Q: The target is ribosome-binding factor A from Mycoplasmatota: MPKISIQKKESYYHQLIAQIINENLSEKFEVSVTAVKLSNDGSHLRVYFSFLKNDKKSLEYLENAKGFIKHKLAQQSTTYKVPELHFELDTVAKEVEKIDKLIKKIHQNDKKENQ

The starting nanobody, numbered sequentially along its chain, is: QVQLQESGGGVVGPGGSLRLACAFSGRLDNLKIIAWFRQTPGEERDFVAAITISGRDTSYGDFVEGRFTITRDNAKNTVNLQMNFLKPEDTADYYCAAVHPYSPRVLSIYWGQGTQVTVSS

Predicted complex (target, then binder):
Amino acid sequence: MPKISIQKKESYYHQLIAQIINENLSEKFEVSVTAVKLSNDGSHLRVYFSFLKNDKKSLEYLENAKGFIKHKLAQQSTTYKVPELHFELDTVAKEVEKIDKLIKKIHQNDKKENQ
Amino acid sequence: QVQLQESGGGVVGPGGSLRLACAFSGRLDNLKIIAWFRQTPGEERDFVAAITISGRDTSYGDFVEGRFTITRDNAKNTVNLQMNFLKPEDTADYYCAAVHPYSPRVLSIYWGQGTQVTVSS
């Protein structure tokens, strides 16, 4: 495959993992995917999460769903085999909750455009 | 993929002003919010300001107290942070962040590399 840049692969996985979580996991938790880090050989992917509440419990939920996430990633990835996933807590994004009002306004505006 | 580049940091005396810029490019269809955060060594990042990509809505951190203004420049594809009445406690690395909400519950955040602001007395 001609995919050369680690950064391009990281961006691809970042978007796809966030999409999989959004479309398939309907838990009442709020999560940000704040970073991904792909190993140099492409075999390991670290995914960093920040949660608004219950960091440890929310991370455990995602760990329990890792098999499902891997399966969905394998179904949707067309470039090469799925790396091994490592989920990590990222505490830096706790301040992201302060933009929550803007996030909710965006969601409301999207609905108005469709009406 | 979204690409972010901060600029405008520097050294200024107390009471002075600086204007930070965050240039963004790439796939803008998924980009909904640009935000500024700041970080001092050994501390977590603090929220400074955010603006929707439309320019319609803004939010500010409490410590800003009306001193900073976030705006969007459509012609340059930048989001600017005008910082006035700077205090020594405003000294920090300032980071631009692009936030894509997939839903009210699920976000992706992309970070720039930061620009240093130093307010020395």

A: All the structures and binding effects here come from computation rather than measurement.

Q: With the starting nanobody as the template, what does Ile109 to Leu in CDR3 do?

A: Predicted binding is essentially unchanged, so the template stays. Leucine keeps the backbone hydrogen bonding to target Val33 but loses isoleucine's packing against target Thr34 and Val96. New hydrogen bonds from binder Arg105 to the target backbone may compensate.

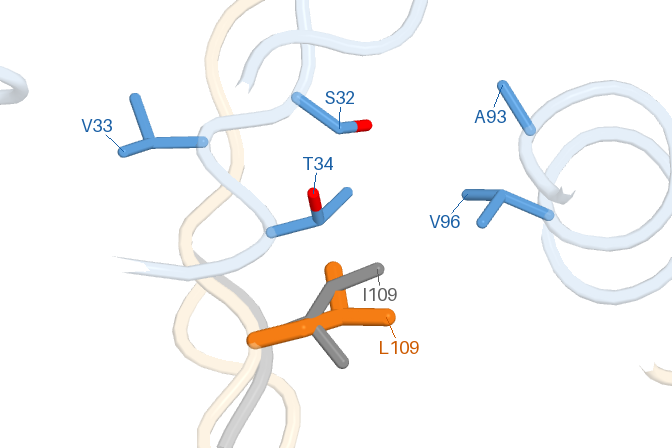
Ile109 to Leu near target Val33, Thr34 and Val96, with the old side chain gray, the new one orange and target residues blue. Here and below, any dashes link polar atoms that lie close in one sampled model; only those that persist from model to model count as bonds in the text.

Q: What about Ser59 to Gly in CDR2, with Pro101 to Asn and Ser103 to Asn in CDR3?

A: This candidate is predicted to impair binding. In the template, Ser59 touches target Leu102, Pro101 rests on target Ile103, and Ser103 hydrogen-bonds to target Asn22. The candidate cannot be placed reliably, so its contacts are unknown and no single substitution can be blamed.

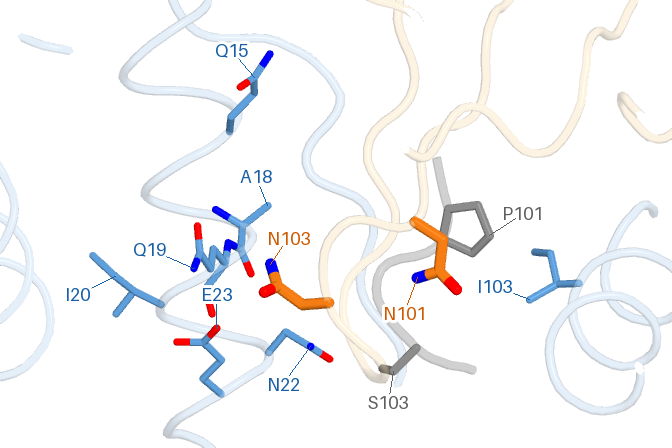
Ser103 to Asn and Pro101 to Asn, overlaid on the template's pose near target Asn22 and Ile103.

Q: And Thr58 to Ser in CDR2, with Ser103 to Gly?

A: The pair is predicted to be harmless, without displacing the template. Either residue at 58 only grazes target Leu102. Glycine gives up the hydrogen bond to target Asn22, but the backbone of binder Tyr102 forms one instead, which may explain the tolerance.

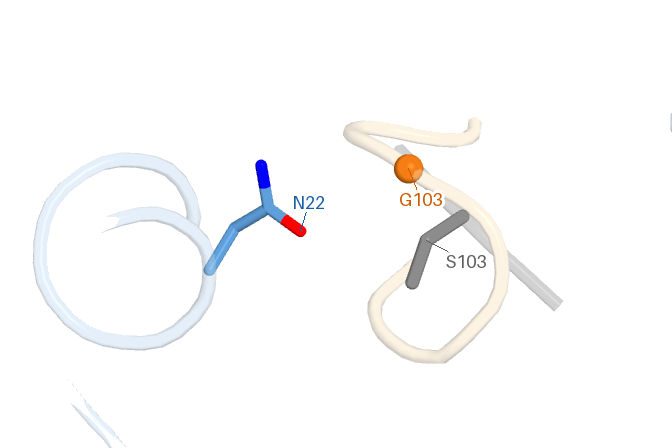
Ser103 to Gly beside target Asn22.

Q: How does Ile33 to Leu in CDR1 fare alongside Tyr102 to Ser and Ser108 to Ala in CDR3?

A: The predicted loss is large. In the template, Ile33 packs against target Leu102, Ile103 and Ile106, Tyr102 covers target Ala18, Gln19 and Asn22, and Ser108 hydrogen-bonds to target His14. No dependable pose emerges. Reshaping a hydrophobic contact, removing a ring and deleting a hydroxyl could each contribute.

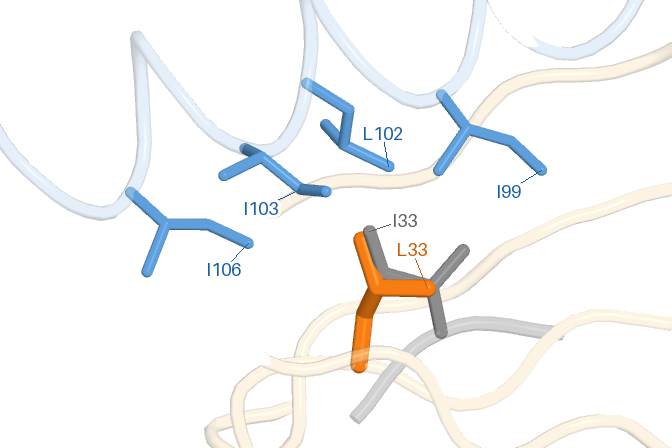
Ile33 to Leu among target Ile99, Leu102, Ile103 and Ile106.

Q: What happens with Ser103 to Thr alone?

A: The modelled interaction gets weaker. Threonine retains a hydroxyl like the one serine offers target Asn22, but its placement is uncertain. Since glycine is tolerated, losing that bond is an unlikely explanation; a branched side chain may instead crowd this part of the loop.

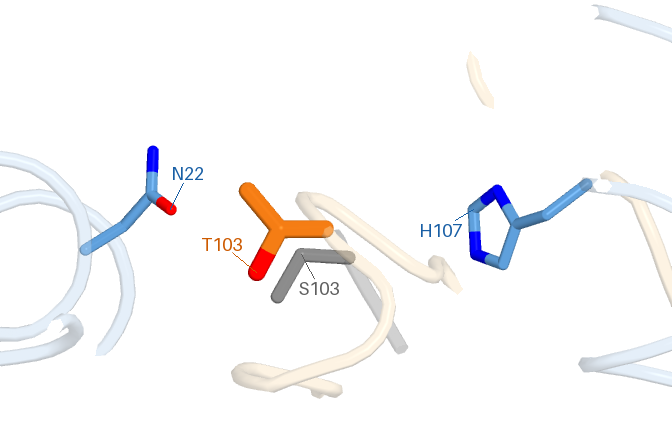
Ser103 to Thr near target Asn22 and His107.

Q: What comes of Asp57 to Thr in CDR2, with Ile109 to Gln?

A: Together they are predicted to be very harmful. Threonine cannot reproduce Asp57's salt bridge to target Lys105, and glutamine brings a polar group where Ile109 meets target Thr34 and Val96. Either could matter, but there is no trustworthy pose to inspect.

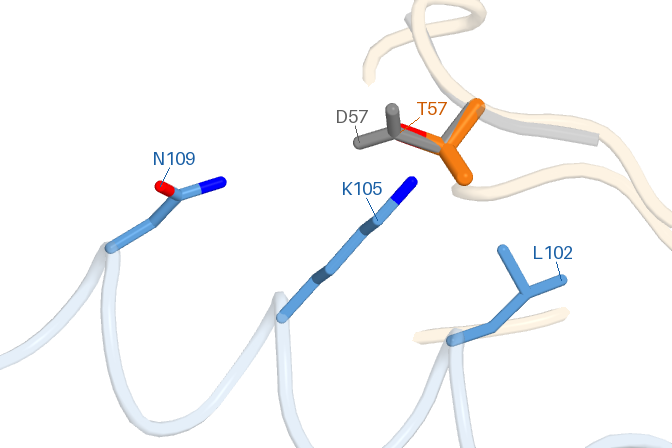
Asp57 to Thr, overlaid on the template's pose near target Leu102, Lys105 and Asn109.

Q: What if Pro101 to Val accompanies Ile109 to Leu?

A: There is no clear predicted gain or loss, and the template remains. Valine takes over proline's contact with target Ile103, while leucine keeps the backbone pairing with target Val33 and touches target Val96. One nonpolar contact largely replaces another.

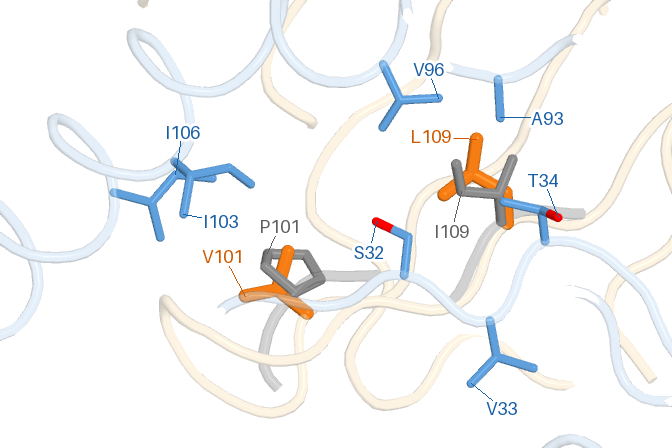
Ile109 to Leu and Pro101 to Val, with target Val33, Val96 and Ile103.

Q: Suppose Thr58 to Ser and Ser103 to Gly are joined by Leu107 to Ser in CDR3?

A: This is predicted to improve binding and becomes the template. Leu107 packs against target Ser32 and Ile103; serine instead hydrogen-bonds to target Ser32, preserving the backbone pairing with target Val31 and Val33. The other two substitutions are neutral as a pair, which points to Ser107, at least in their company. A small polar residue seems to suit this strand edge.

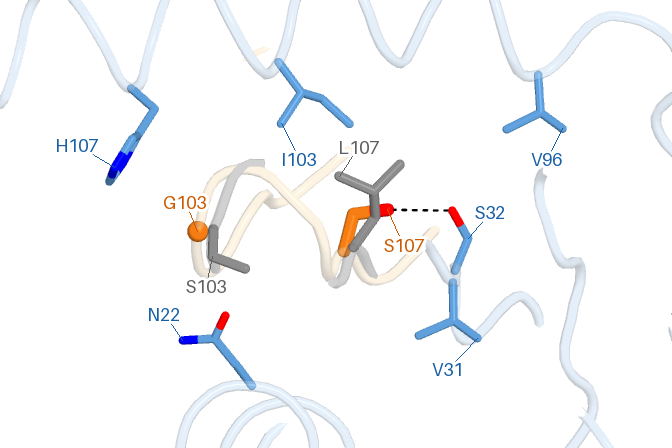
Leu107 to Ser and Ser103 to Gly, with target Asn22, Val31, Ser32 and Ile103.

Q: On this template, what does Pro101 to Val do alone?

A: The modelled interaction gets much weaker. Proline rests against target Ile103, and the valine candidate has no reliable pose. Proline's ring may help hold this loop in shape, though the contacts cannot establish that.

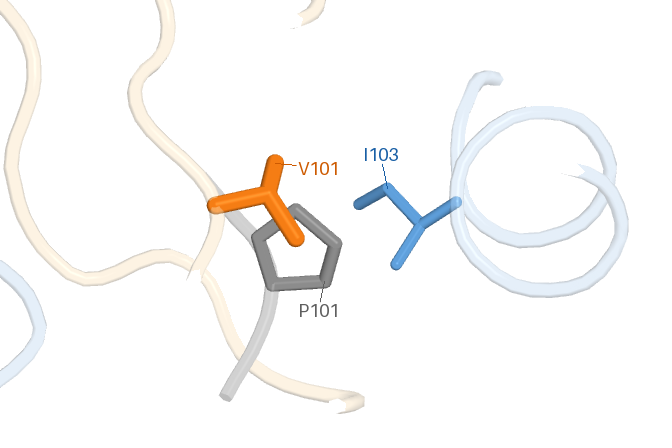
Pro101 to Val beside target Ile103.

Q: And Pro101 to Val together with Ile109 to Leu, on the same template?

A: The result is a predicted gain, and both substitutions carry forward. Valine keeps the contact with target Ile103. Leucine lets go of target Ser32 but retains Thr34 and the backbone pairing with Val33. These small shifts hardly explain the result. Leu109 rescues Val101 here, yet the same pair is neutral in the starting nanobody, so the effect depends on the surrounding sequence.

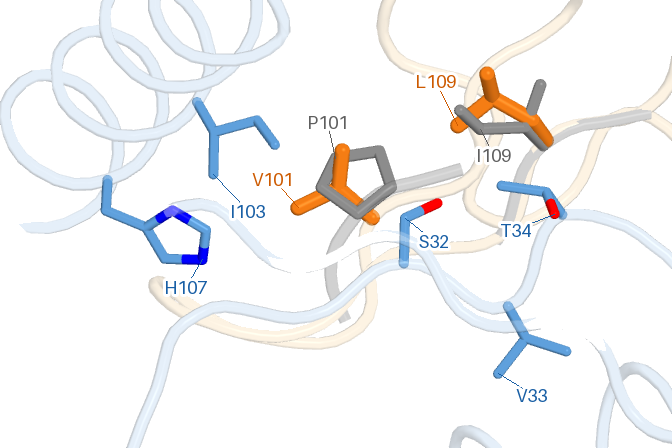
Ile109 to Leu and Pro101 to Val, with target Ser32, Val33, Thr34 and Ile103.

Q: How about Arg56 to His in CDR2, with Ser108 to Thr?

A: Predicted binding holds level, and neither is adopted. Histidine loses arginine's salt bridge to target Glu113. Threonine, a methyl group larger than serine, packs against target His14 and Val33, which serine only brushes.

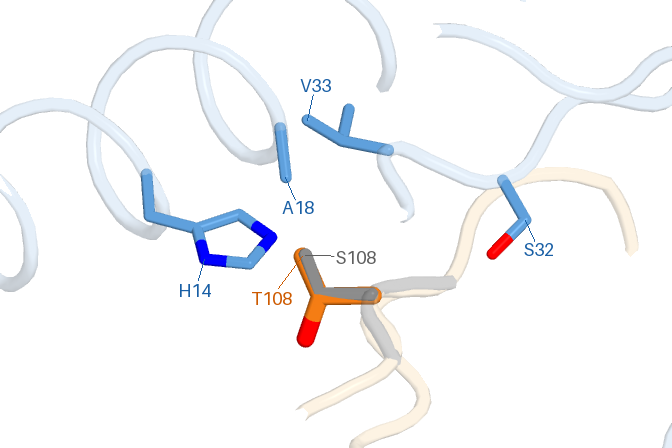
Ser108 to Thr among target His14, Ala18, Ser32 and Val33.

Q: What follows from Arg56 to Gln, with Val99 to Tyr in CDR3?

A: The modelled interaction stays about as strong, leaving the template in place. The salt bridge to target Glu113 disappears again. Tyrosine meets target Ile99 just as valine does, so the ring fits without apparent benefit.

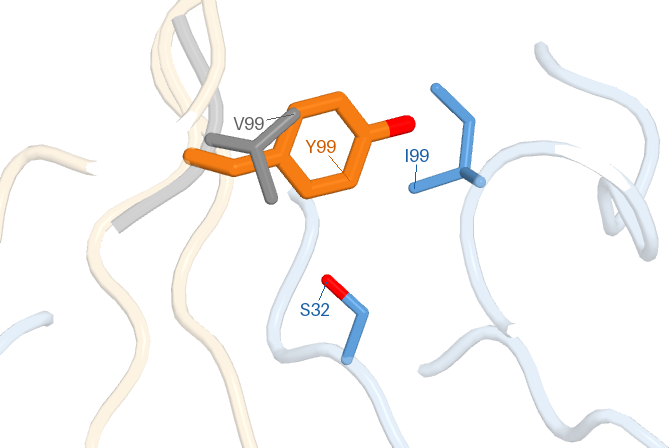
Val99 to Tyr near target Ser32 and Ile99.

Q: What about Val106 to Leu, Ser108 to Phe and Tyr110 to Thr, all in CDR3?

A: These are predicted to impair binding severely. In the template, Val106 nestles among target Ala18, Ile21, Asn22, Ser26 and Val31, while Tyr110 leans on target His14 and Ser108 lies close by. Extra bulk at 106 and 108, or the missing ring at 110, could be responsible, but the candidate's pose is too uncertain to tell.

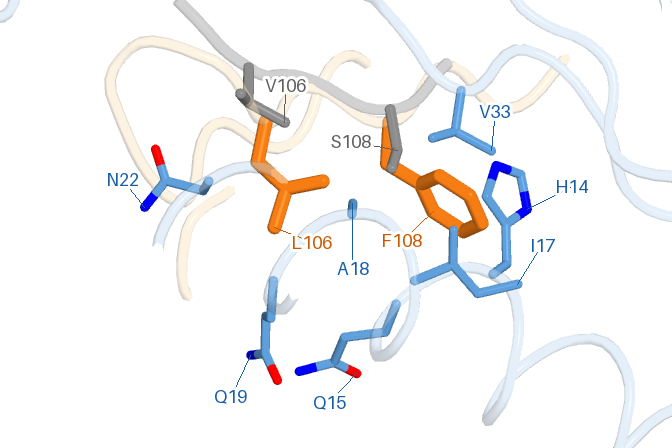
Val106 to Leu and Ser108 to Phe, overlaid on the template's pose near target His14, Ala18, Asn22 and Val33.

Q: What does Arg56 to Ser do by itself?

A: It is predicted to be harmless, though it is not kept. Serine makes no lasting target contact. With histidine and glutamine also tolerated, the salt bridge to target Glu113 appears dispensable, perhaps because water competes for it.

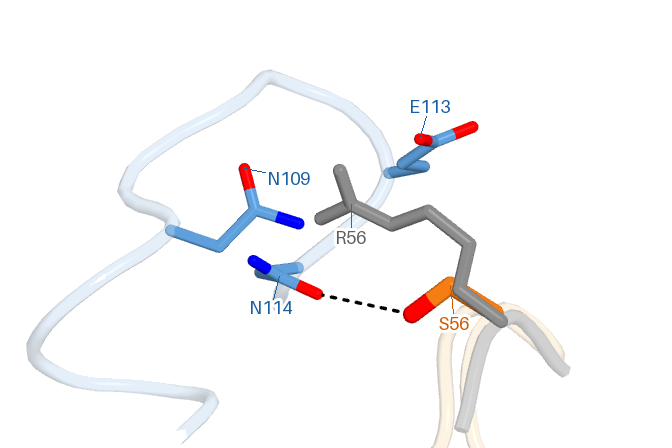
Arg56 to Ser near target Asn109, Glu113 and Asn114.

Q: What happens with Asp57 to Glu, Val101 back to Pro, and Ser107 to Thr?

A: This candidate brings a predicted loss. Glutamate preserves the salt bridge to target Lys105, while proline touches target His107 in place of Ile103. Threonine keeps the backbone pairing but trades the hydrogen bond to target Ser32 for packing against Ile103. That resembles Leu107 and fits a preference for serine, although the three effects cannot be separated.

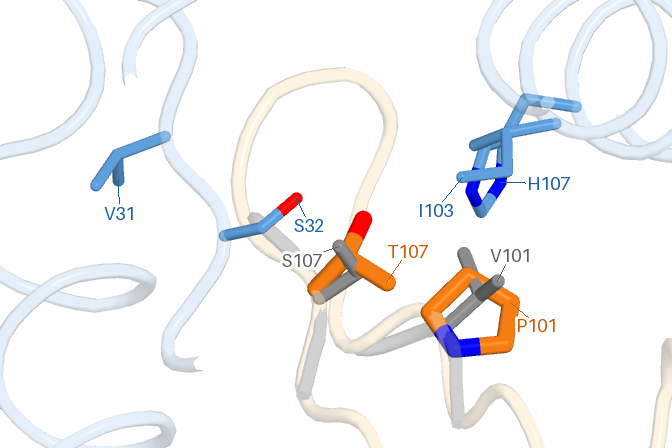
Ser107 to Thr and Val101 to Pro, with target Val31, Ser32, Ile103 and His107.

Q: And Ser108 to Tyr alone?

A: It is predicted to be strongly harmful. Where serine makes only glancing contact, tyrosine packs against target His14, Gln15, Ala18 and Val33 and hydrogen-bonds to Gln15. However, binder Tyr110 loses target His14, and binder Tyr102 loses its backbone bond to target Asn22. The ring probably displaces its neighbours in a space that accommodates serine or threonine.

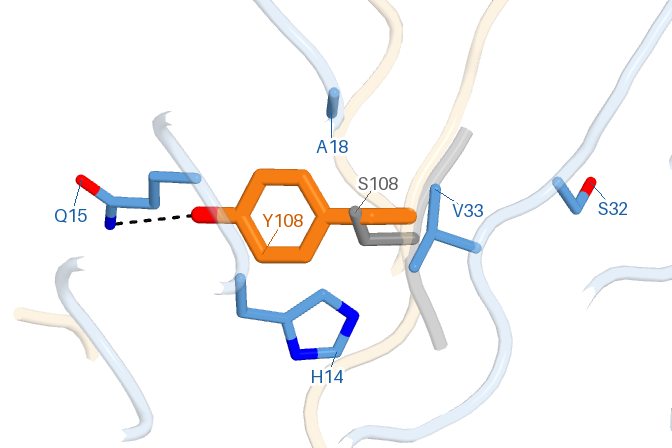
Ser108 to Tyr among target His14, Gln15, Ala18 and Val33.

Q: What is the effect of Val99 to Ile?

A: The modelled interaction gets stronger, making this candidate the template. Both side chains pack against the target's own Ile99. Isoleucine's extra carbon may fit that hydrophobic surface better than valine or a flat tyrosine ring. A few contacts elsewhere disappear, so the contacts alone do not explain the gain.

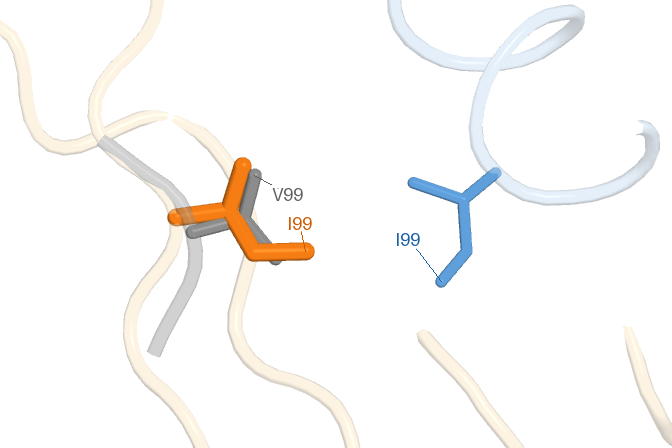
Binder Val99 to Ile beside target Ile99.

Q: How do Arg105 to Ile and Val106 to Ile in CDR3 fare?

A: A large loss is predicted, and the template stays. Arg105 forms a salt bridge with target Glu30 and pairs its backbone with target Val31; its replacement merely skims target Ile103. Ile106 leaves valine's pocket around target Ala18 and Ile21 for Ala93 and Ile103, and the pose shifts. Lost charge, added bulk or both may dislodge the loop.

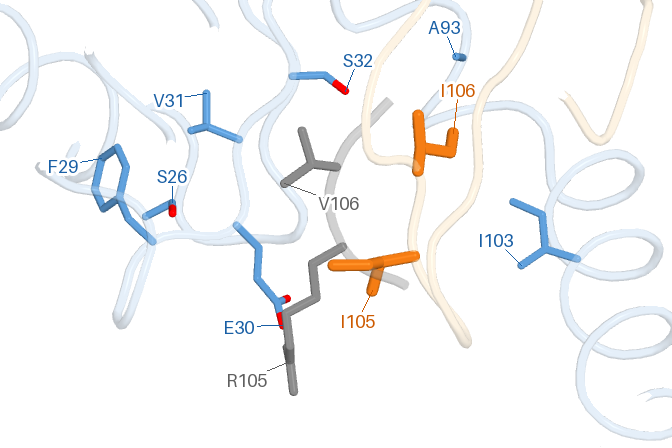
Val106 to Ile and Arg105 to Ile, with target Glu30, Val31, Ala93 and Ile103.

Q: Which design comes out best overall?

A: It carries Thr58 to Ser, Val99 to Ile, Pro101 to Val, Ser103 to Gly, Leu107 to Ser and Ile109 to Leu. Its predicted binding is far better than the starting nanobody's, with moderate confidence in the modelled interface.

Its sequence is: QVQLQESGGGVVGPGGSLRLACAFSGRLDNLKIIAWFRQTPGEERDFVAAITISGRDSSYGDFVEGRFTITRDNAKNTVNLQMNFLKPEDTADYYCAAIHVYGPRVSSLYWGQGTQVTVSS

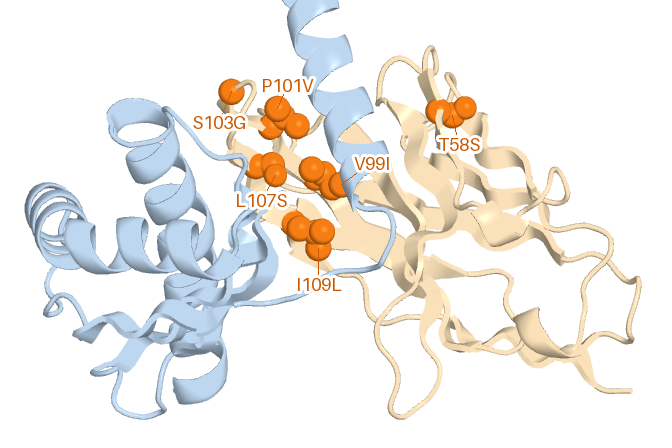
The whole final complex, with the target pale blue, the binder pale orange and side chains that differ from the start as orange spheres.

Q: What does this target want from a binder?

A: The predictions favor a CDR3 whose backbone at 105, 107 and 109 pairs with target Val31 and Val33, with serine at binder 107 hydrogen-bonding to target Ser32. They also favor aliphatic side chains against the target helix bearing Ile99, Leu102, Ile103 and Ile106: isoleucine at binder 33 and 99, and valine at 101 provided leucine occupies 109.

Binder Tyr102, Arg105, Val106, Tyr110 and an acidic residue at 57 look worth keeping, though the evidence comes from combined substitutions. Binder 56 tolerates losing its charge. The predictions argue for glycine or serine at 103 rather than threonine, and against an aromatic ring at 108, where added contacts seem to come at the expense of the neighbouring ones.